Fitting a nanobody to a C-type lysozyme inhibitor domain

A surface that mixes small nonpolar side chains with long charged ones poses a chemical problem: a binder must cover the former without stripping water from the latter and leaving them unpaired. The site studied here, on a C-type lysozyme inhibitor domain-containing protein from Alphaproteobacteria, was such a surface, with alanines, arginines, glutamates and a tryptophan spread over strands and loops. All structures were modelled, so every effect on binding is a prediction rather than a measurement.

Target sequence: MRSLLIALPLFAMLASPAHATGGFVCRTAAEPAIEIAVGFGHTAGSALFAHRLQVDGRDVPVEAPQWWLDDGELRLVLTDPQANERLAVVKAVRKGDAYDGSVLYQGRHHWIRCRES

Starting nanobody: QVQLVESGGALVQPGGSLRLSCAASGFTFSAPISRWYRQAPGKEREWVATIMYRDNITAYEDSVKGRFTISRDDARNTVYLQMNSLKPEDTAVYYCAKYFRVPNSIFSTVSWGQGTQVTVSS

Residues are numbered sequentially along each chain, not by an antibody scheme. The binder's CDR1 and CDR2 loops met the target around R27 to A33, CDR2 also reached target W111, R113 and R115, and CDR3 lay against the strands bearing target A37 and R52. In each round, a script made substitutions in the working design, the best one so far.

Round 1 tried I57Q in CDR2, where the isoleucine rested against target W111. The variant was far less likely to bind, by the model, and was discarded. No reliable bound arrangement emerged, so there were no new contacts to inspect. A polar amide was probably a poor replacement for hydrocarbon against the tryptophan ring.

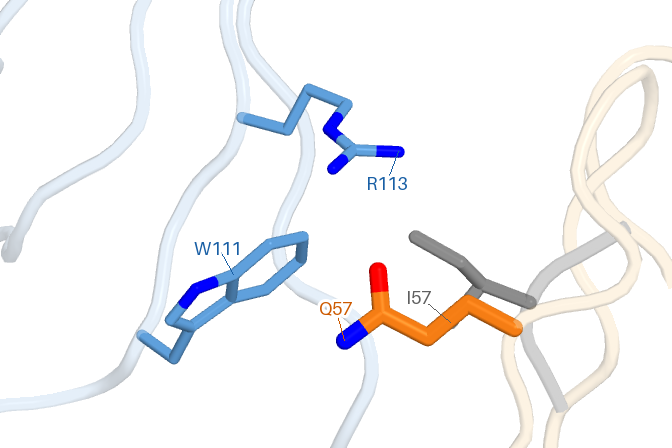
I57Q near target W111 and R113, with the old side chain gray, the new one orange and target residues blue. In every panel, a dashed line is a polar contact in that particular model; only those that persist from model to model count as bonds in the text.

Round 2 made F107M in CDR3, replacing a ring that touched target A37, A50 and R52. The modelled interaction got weaker, and phenylalanine stayed. Methionine held on to target R52 alone, and binder V110 lost contact with target G57. The flexible chain apparently could not cover the alanines as the ring had.

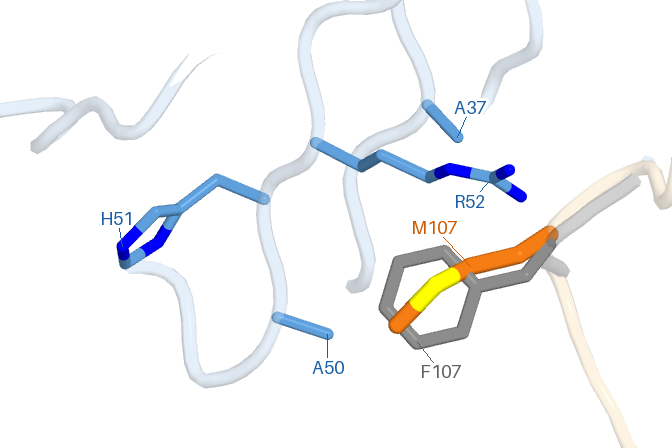
F107M beside target A37, A50, H51 and R52.

In round 3, R35S replaced a CDR1 arginine that hydrogen-bonded to the backbone of target T28 and A29 and leaned on target A33. The substitution was predicted to diminish binding greatly and was dropped. The binder could no longer be placed with confidence. Serine can form hydrogen bonds too, but it was probably too short to reach that loop.

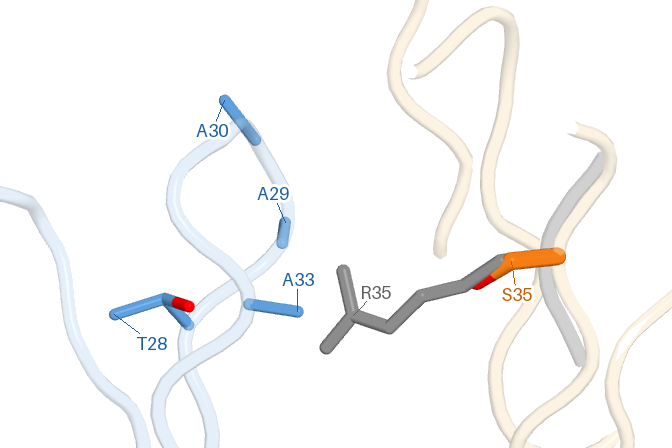
R35S overlaid on the earlier design's pose, with target T28, A29, A30 and A33.

Round 4 used F107I to replace the ring lying on target A37, A50 and R52. This variant was predicted to bind more weakly, so the starting sequence remained the working design. Isoleucine touched target E35, A37 and R52, but binder S108 lost its backbone hydrogen bond to target R52, and binder V110 left target G57. Branching close to the backbone may have displaced the neighbouring part of CDR3.

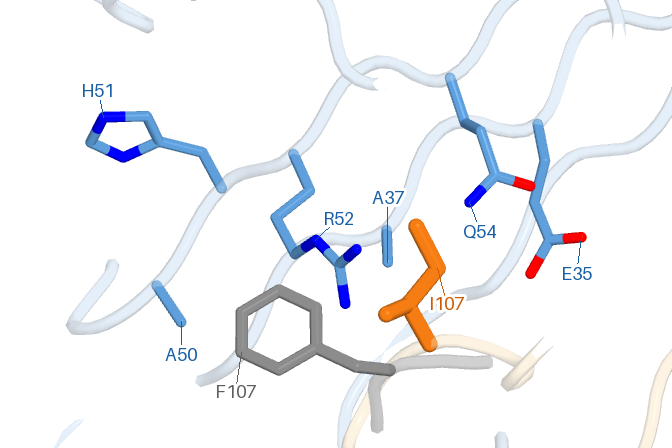
F107I among target E35, A37, A50 and R52.

Round 5 tried F107G, removing that side chain from target A37, A50 and R52 altogether. The modelled interaction got much stronger, and the variant became the working design. Glycine only grazed the target, but binder I106 gained packing against target A50 and R52 and a backbone hydrogen bond to the latter. Binder R35 lost its bond to the target A29 backbone. Glycine's lack of bulk, or its backbone freedom, probably let its neighbour settle in, whereas methionine and isoleucine had given up the ring without offering that benefit.

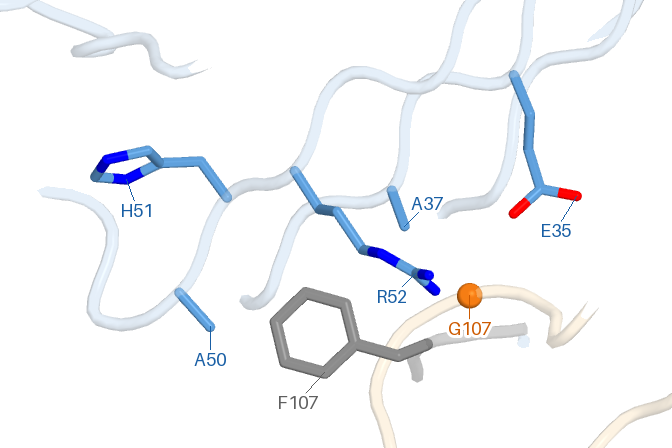
F107G with target E35, A37, A50 and R52.

Round 6 combined R101Y and I106E in CDR3. The arginine had only brushed target S117, while the isoleucine packed against target A37, V38, A50 and R52, its backbone bonding to R52. By the model, the pair was far less likely to bind, and neither substitution was kept. No dependable complex was found. Burying a carboxylate against nonpolar residues seems the likelier cause, although the two effects were not separated.

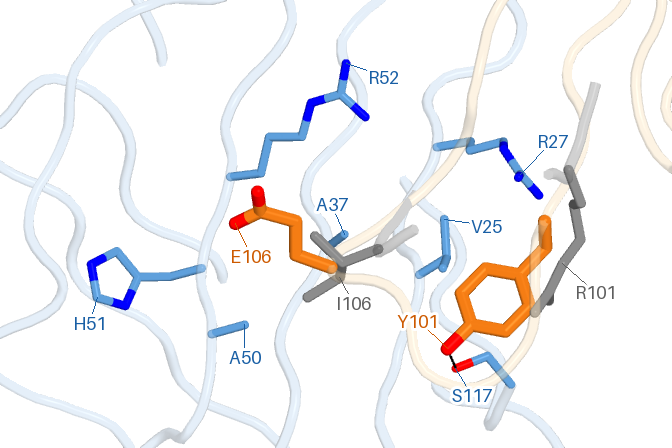
I106E and R101Y, with target R27, A37, A50, R52 and S117.

Round 7 made V102I at a CDR3 position with no consistent target contact. Predicted binding was essentially unchanged, and valine was retained. Isoleucine found no lasting partner either, so its extra carbon presumably had nothing to cover.

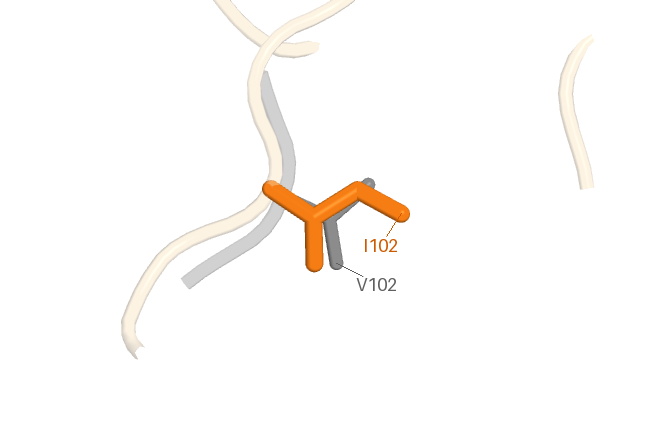
V102I, with no target residue near enough to draw.

Round 8 paired R101A with S108Y. Binder R101 skimmed target S117, while binder S108 hydrogen-bonded to target R27 and E35 through its side chain and to target E35, R52 and Q54 through its backbone. Together they were predicted to diminish binding sharply, and both were rejected. Alanine had no stable contact. Tyrosine bonded to and lay against target R27 but lost the serine's other bonds, and binder I106 stopped packing on target R52. New contacts from binder R35 to target A29 and E35, and from binder Y99 to target E35, did not compensate. The large ring may have lifted CDR3 off the strands, though R101A could have contributed.

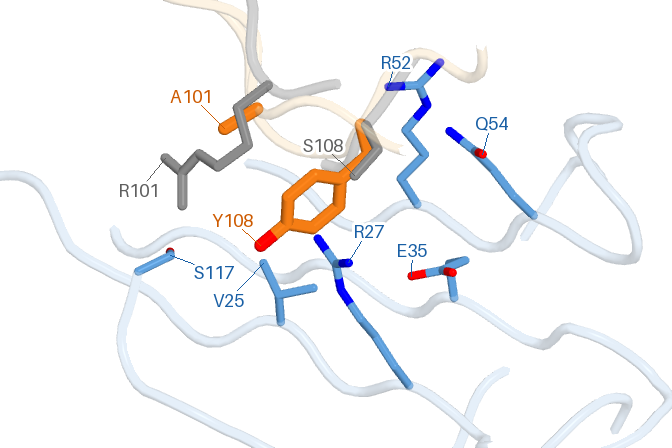
S108Y and R101A, with target R27, E35, R52, Q54 and S117.

In round 9, M52Q changed a CDR2 methionine that contacted target A29 and W111. The modelled interaction became much weaker, so methionine stayed. The variant had no trustworthy placement on the target. Because glutamine is similar in length, the result suggests that this spot needed nonpolar character as well as reach.

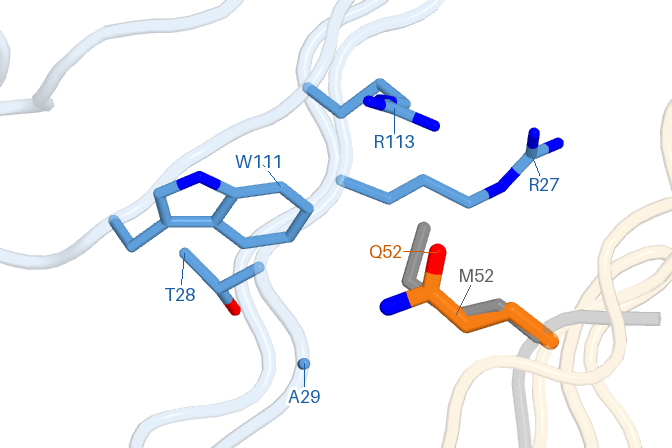
M52Q overlaid on the earlier design's pose, near target A29, W111 and R113.

Round 10 tested S108N, at the serine bonded to target R27, E35, R52 and Q54. The variant was predicted to bind far more weakly and was set aside. Asparagine packed on target E35 and kept bonds to it and to target R52, but those to target R27 and Q54 disappeared. Binder R35 regained its bond to the target A29 backbone. Even a modestly larger polar group seemed unable to match serine's geometry.

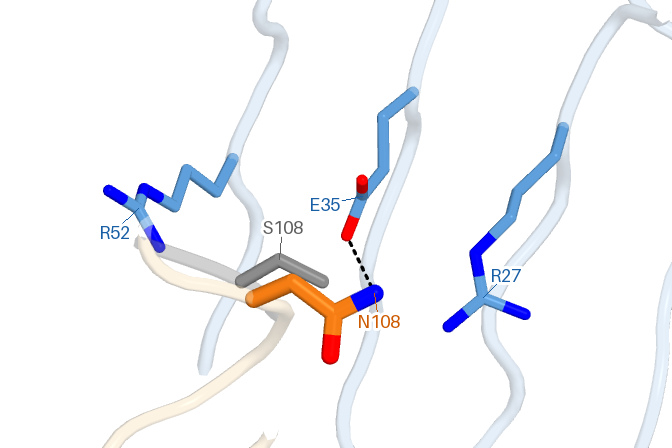
S108N beside target R27, E35 and R52.

Round 11 brought R54E and I106L together. Binder R54, in CDR2, formed a salt bridge with target D97 but also pressed against the like-charged target R115, while binder I106 lay on target A37, V38, A50 and R52. The combination was predicted to boost binding, and both substitutions entered the working design. Glutamate lost the salt bridge and made only glancing contact with target R115. Leucine kept the isoleucine's contacts and added target H51, while binder P32 slipped off target R27. Relief of charge repulsion, a closer leucine fit, or both could explain the gain.

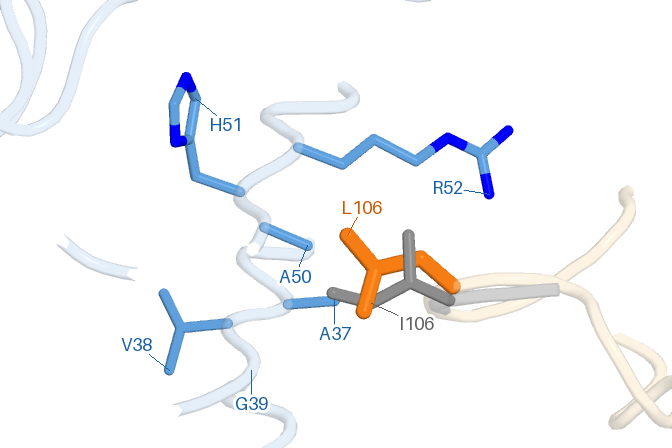
I106L against target A37, V38, A50, H51 and R52.

Round 12 made Y99R in CDR3, where tyrosine lightly touched target A33 and G57. The model rated this variant much less likely to bind, and it was not kept. It yielded no convincing complex, and the tyrosine's sparse contacts do not explain so large a loss. Perhaps an aromatic ring here helped support the binder's loop.

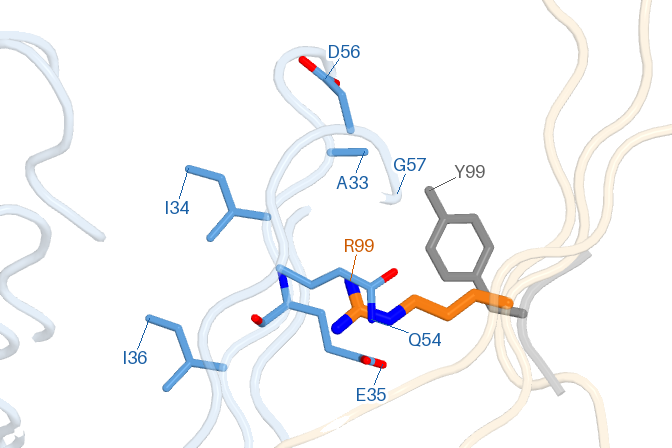
Y99R overlaid on the earlier design's pose, near target A33, E35, Q54 and G57.

In round 13, I33Q replaced a CDR1 isoleucine resting on target R27. The modelled interaction stayed about as strong, and the working design was left alone. Glutamine scarcely reached target R27 and T28, but binder P32 returned to target R27, and binder R35 gained bonds to the backbone of target A29 and A30. These gains may have offset the lost packing.

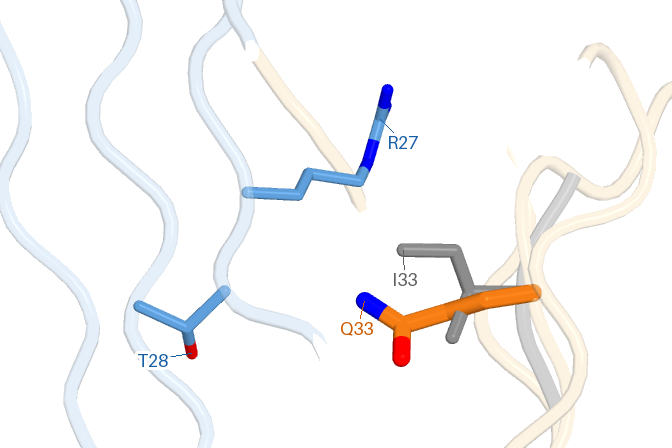
I33Q next to target R27 and T28.

Round 14 combined M52F with L106I. The methionine touched target A29 and W111, and the leucine covered target A37, V38, A50, H51 and R52. The variant was predicted to bind much more weakly and was discarded. Its position on the target was too uncertain to assign contacts. Earlier designs had accommodated isoleucine at binder position 106, so suspicion falls on the rigid, bulky phenylalanine, although M52F was never tested alone.

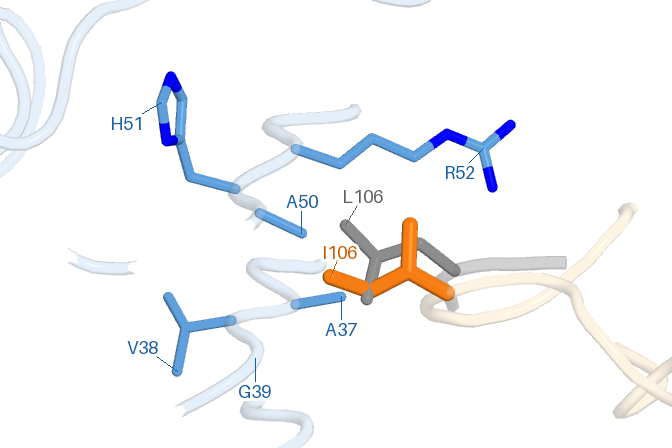
L106I against target A37, V38, A50, H51 and R52.

Round 15 tried G107T, where glycine made only faint contact with target V25, E35, A37 and R52. Binding became far less likely, by the model, and glycine stayed. Threonine packed against target R52, while binder L106 lost its packing on target A37 and H51 and its backbone bond to target R52. This supported the idea that a side chain at binder position 107 obstructed its neighbour.

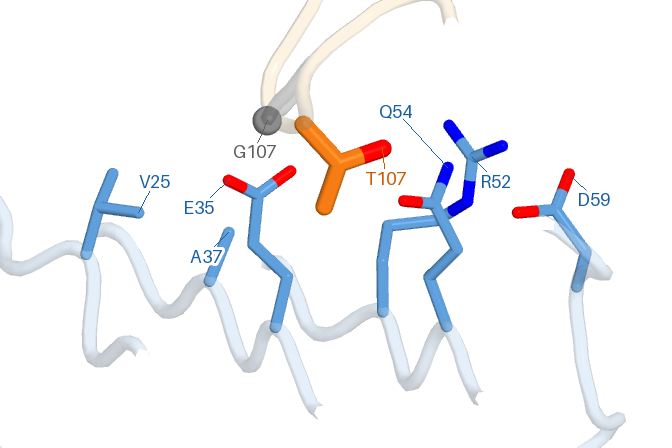
G107T with target V25, E35, A37 and R52.

Round 16 made S105D at a CDR3 serine that just reached target R52. The substitution was predicted to diminish binding and was dropped. Aspartate formed no persistent contact, despite the nearby positive charge, and binder P32 regained target R27. The contacts leave the loss unexplained, but they show that placing opposite charges near each other does not ensure a salt bridge.

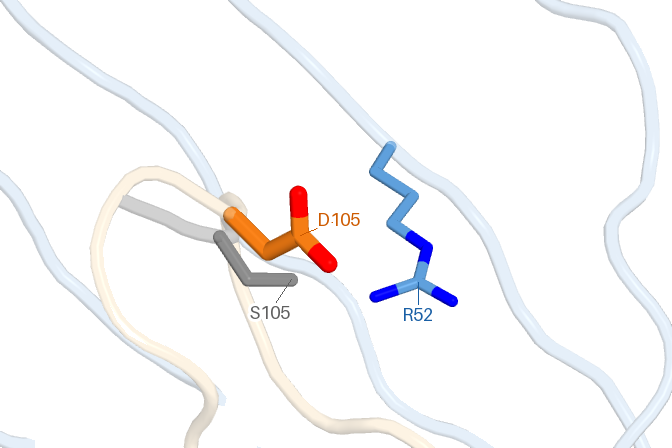
S105D near target R52.

In round 17, Y99W replaced the tyrosine that brushed target A33 and G57. The variant was predicted to bind more tightly and became the working design. Tryptophan packed against target A33 and hydrogen-bonded to target Q54, and binder P32 again met target R27. Unlike arginine, the indole preserved aromatic character, and its broader surface and ring NH probably bridged a gap that tyrosine had left.

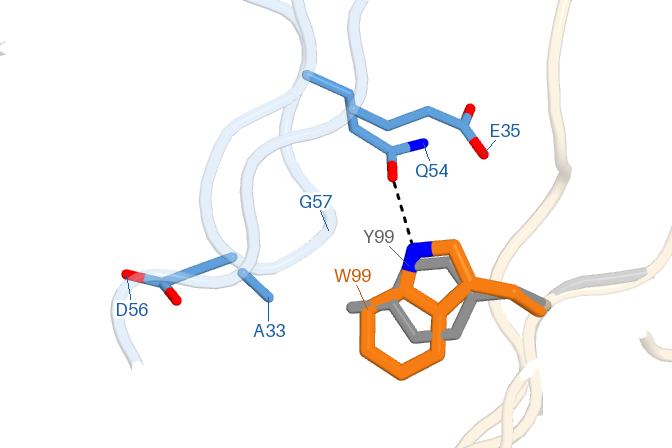
Y99W among target A33, E35, Q54 and G57.

Round 18 tested S108G, removing the hydroxyl that bonded to target R27 and E35. The modelled interaction weakened, and serine was retained. Only the backbone bond to target R52 survived, while those to target E35 and Q54 were lost. Serine's side chain probably helped position its own backbone, and having no side chain seemed less costly than fitting in a larger one.

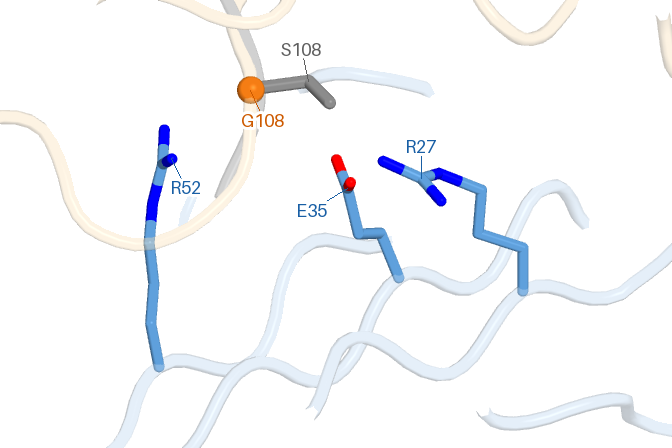
S108G beside target R27, E35 and R52.

Round 19 made T50V in CDR2, where threonine both touched target A29 and hydrogen-bonded to its backbone. This was predicted to diminish binding severely, so threonine stayed. The model could not settle on a bound arrangement. Valine has nearly the same shape, with a methyl in place of the hydroxyl, which points to the lost hydrogen bond as the likely cause.

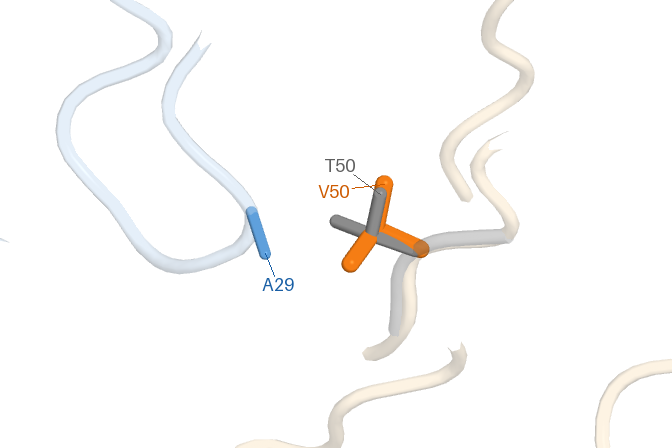
T50V overlaid on the earlier design's pose, with target A29.

The best design overall carried R54E, Y99W, I106L and F107G. It was predicted to bind far more tightly than the starting nanobody, and its interface was modelled with confidence.

Final sequence: QVQLVESGGALVQPGGSLRLSCAASGFTFSAPISRWYRQAPGKEREWVATIMYEDNITAYEDSVKGRFTISRDDARNTVYLQMNSLKPEDTAVYYCAKWFRVPNSLGSTVSWGQGTQVTVSS

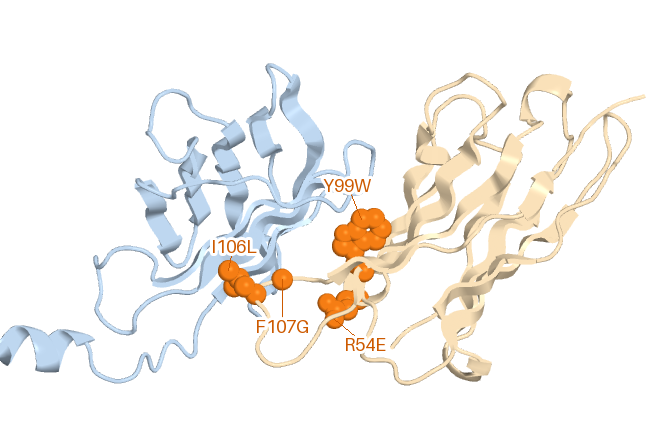
The whole final complex, with the target pale blue, the binder pale orange and side chains that differ from the start as orange spheres.

Against this target's strands, the predictions favored a CDR3 able to lie close enough for its backbone to form hydrogen bonds. In the binder, that meant a nonpolar residue such as leucine at 106 over target A37 and A50, glycine at 107 to make room, and serine at 108 to pair with target R27 and E35. Tryptophan at binder position 99 extended the interface to target A33 and Q54.

Around target T28 and A29, the predictions favored keeping binder R35 and T50 as hydrogen-bond partners for the loop's backbone. Target W111 was best met by the nonpolar binder residues M52 and I57. Binder D55 formed salt bridges with target R113 and R115, although it was never varied, and binder E54 suited that positive patch without being tested alone. Binder positions 33 and 102 each tolerated the one substitution tried.

The predictions argued against polar replacements beside target W111, any of the side chains tried at binder position 107, anything larger than serine at 108, arginine at 99 and aspartate at 105. Less certainly, because they came in paired substitutions, they also disfavored a charge at binder position 106 and a bulky ring at binder position 52.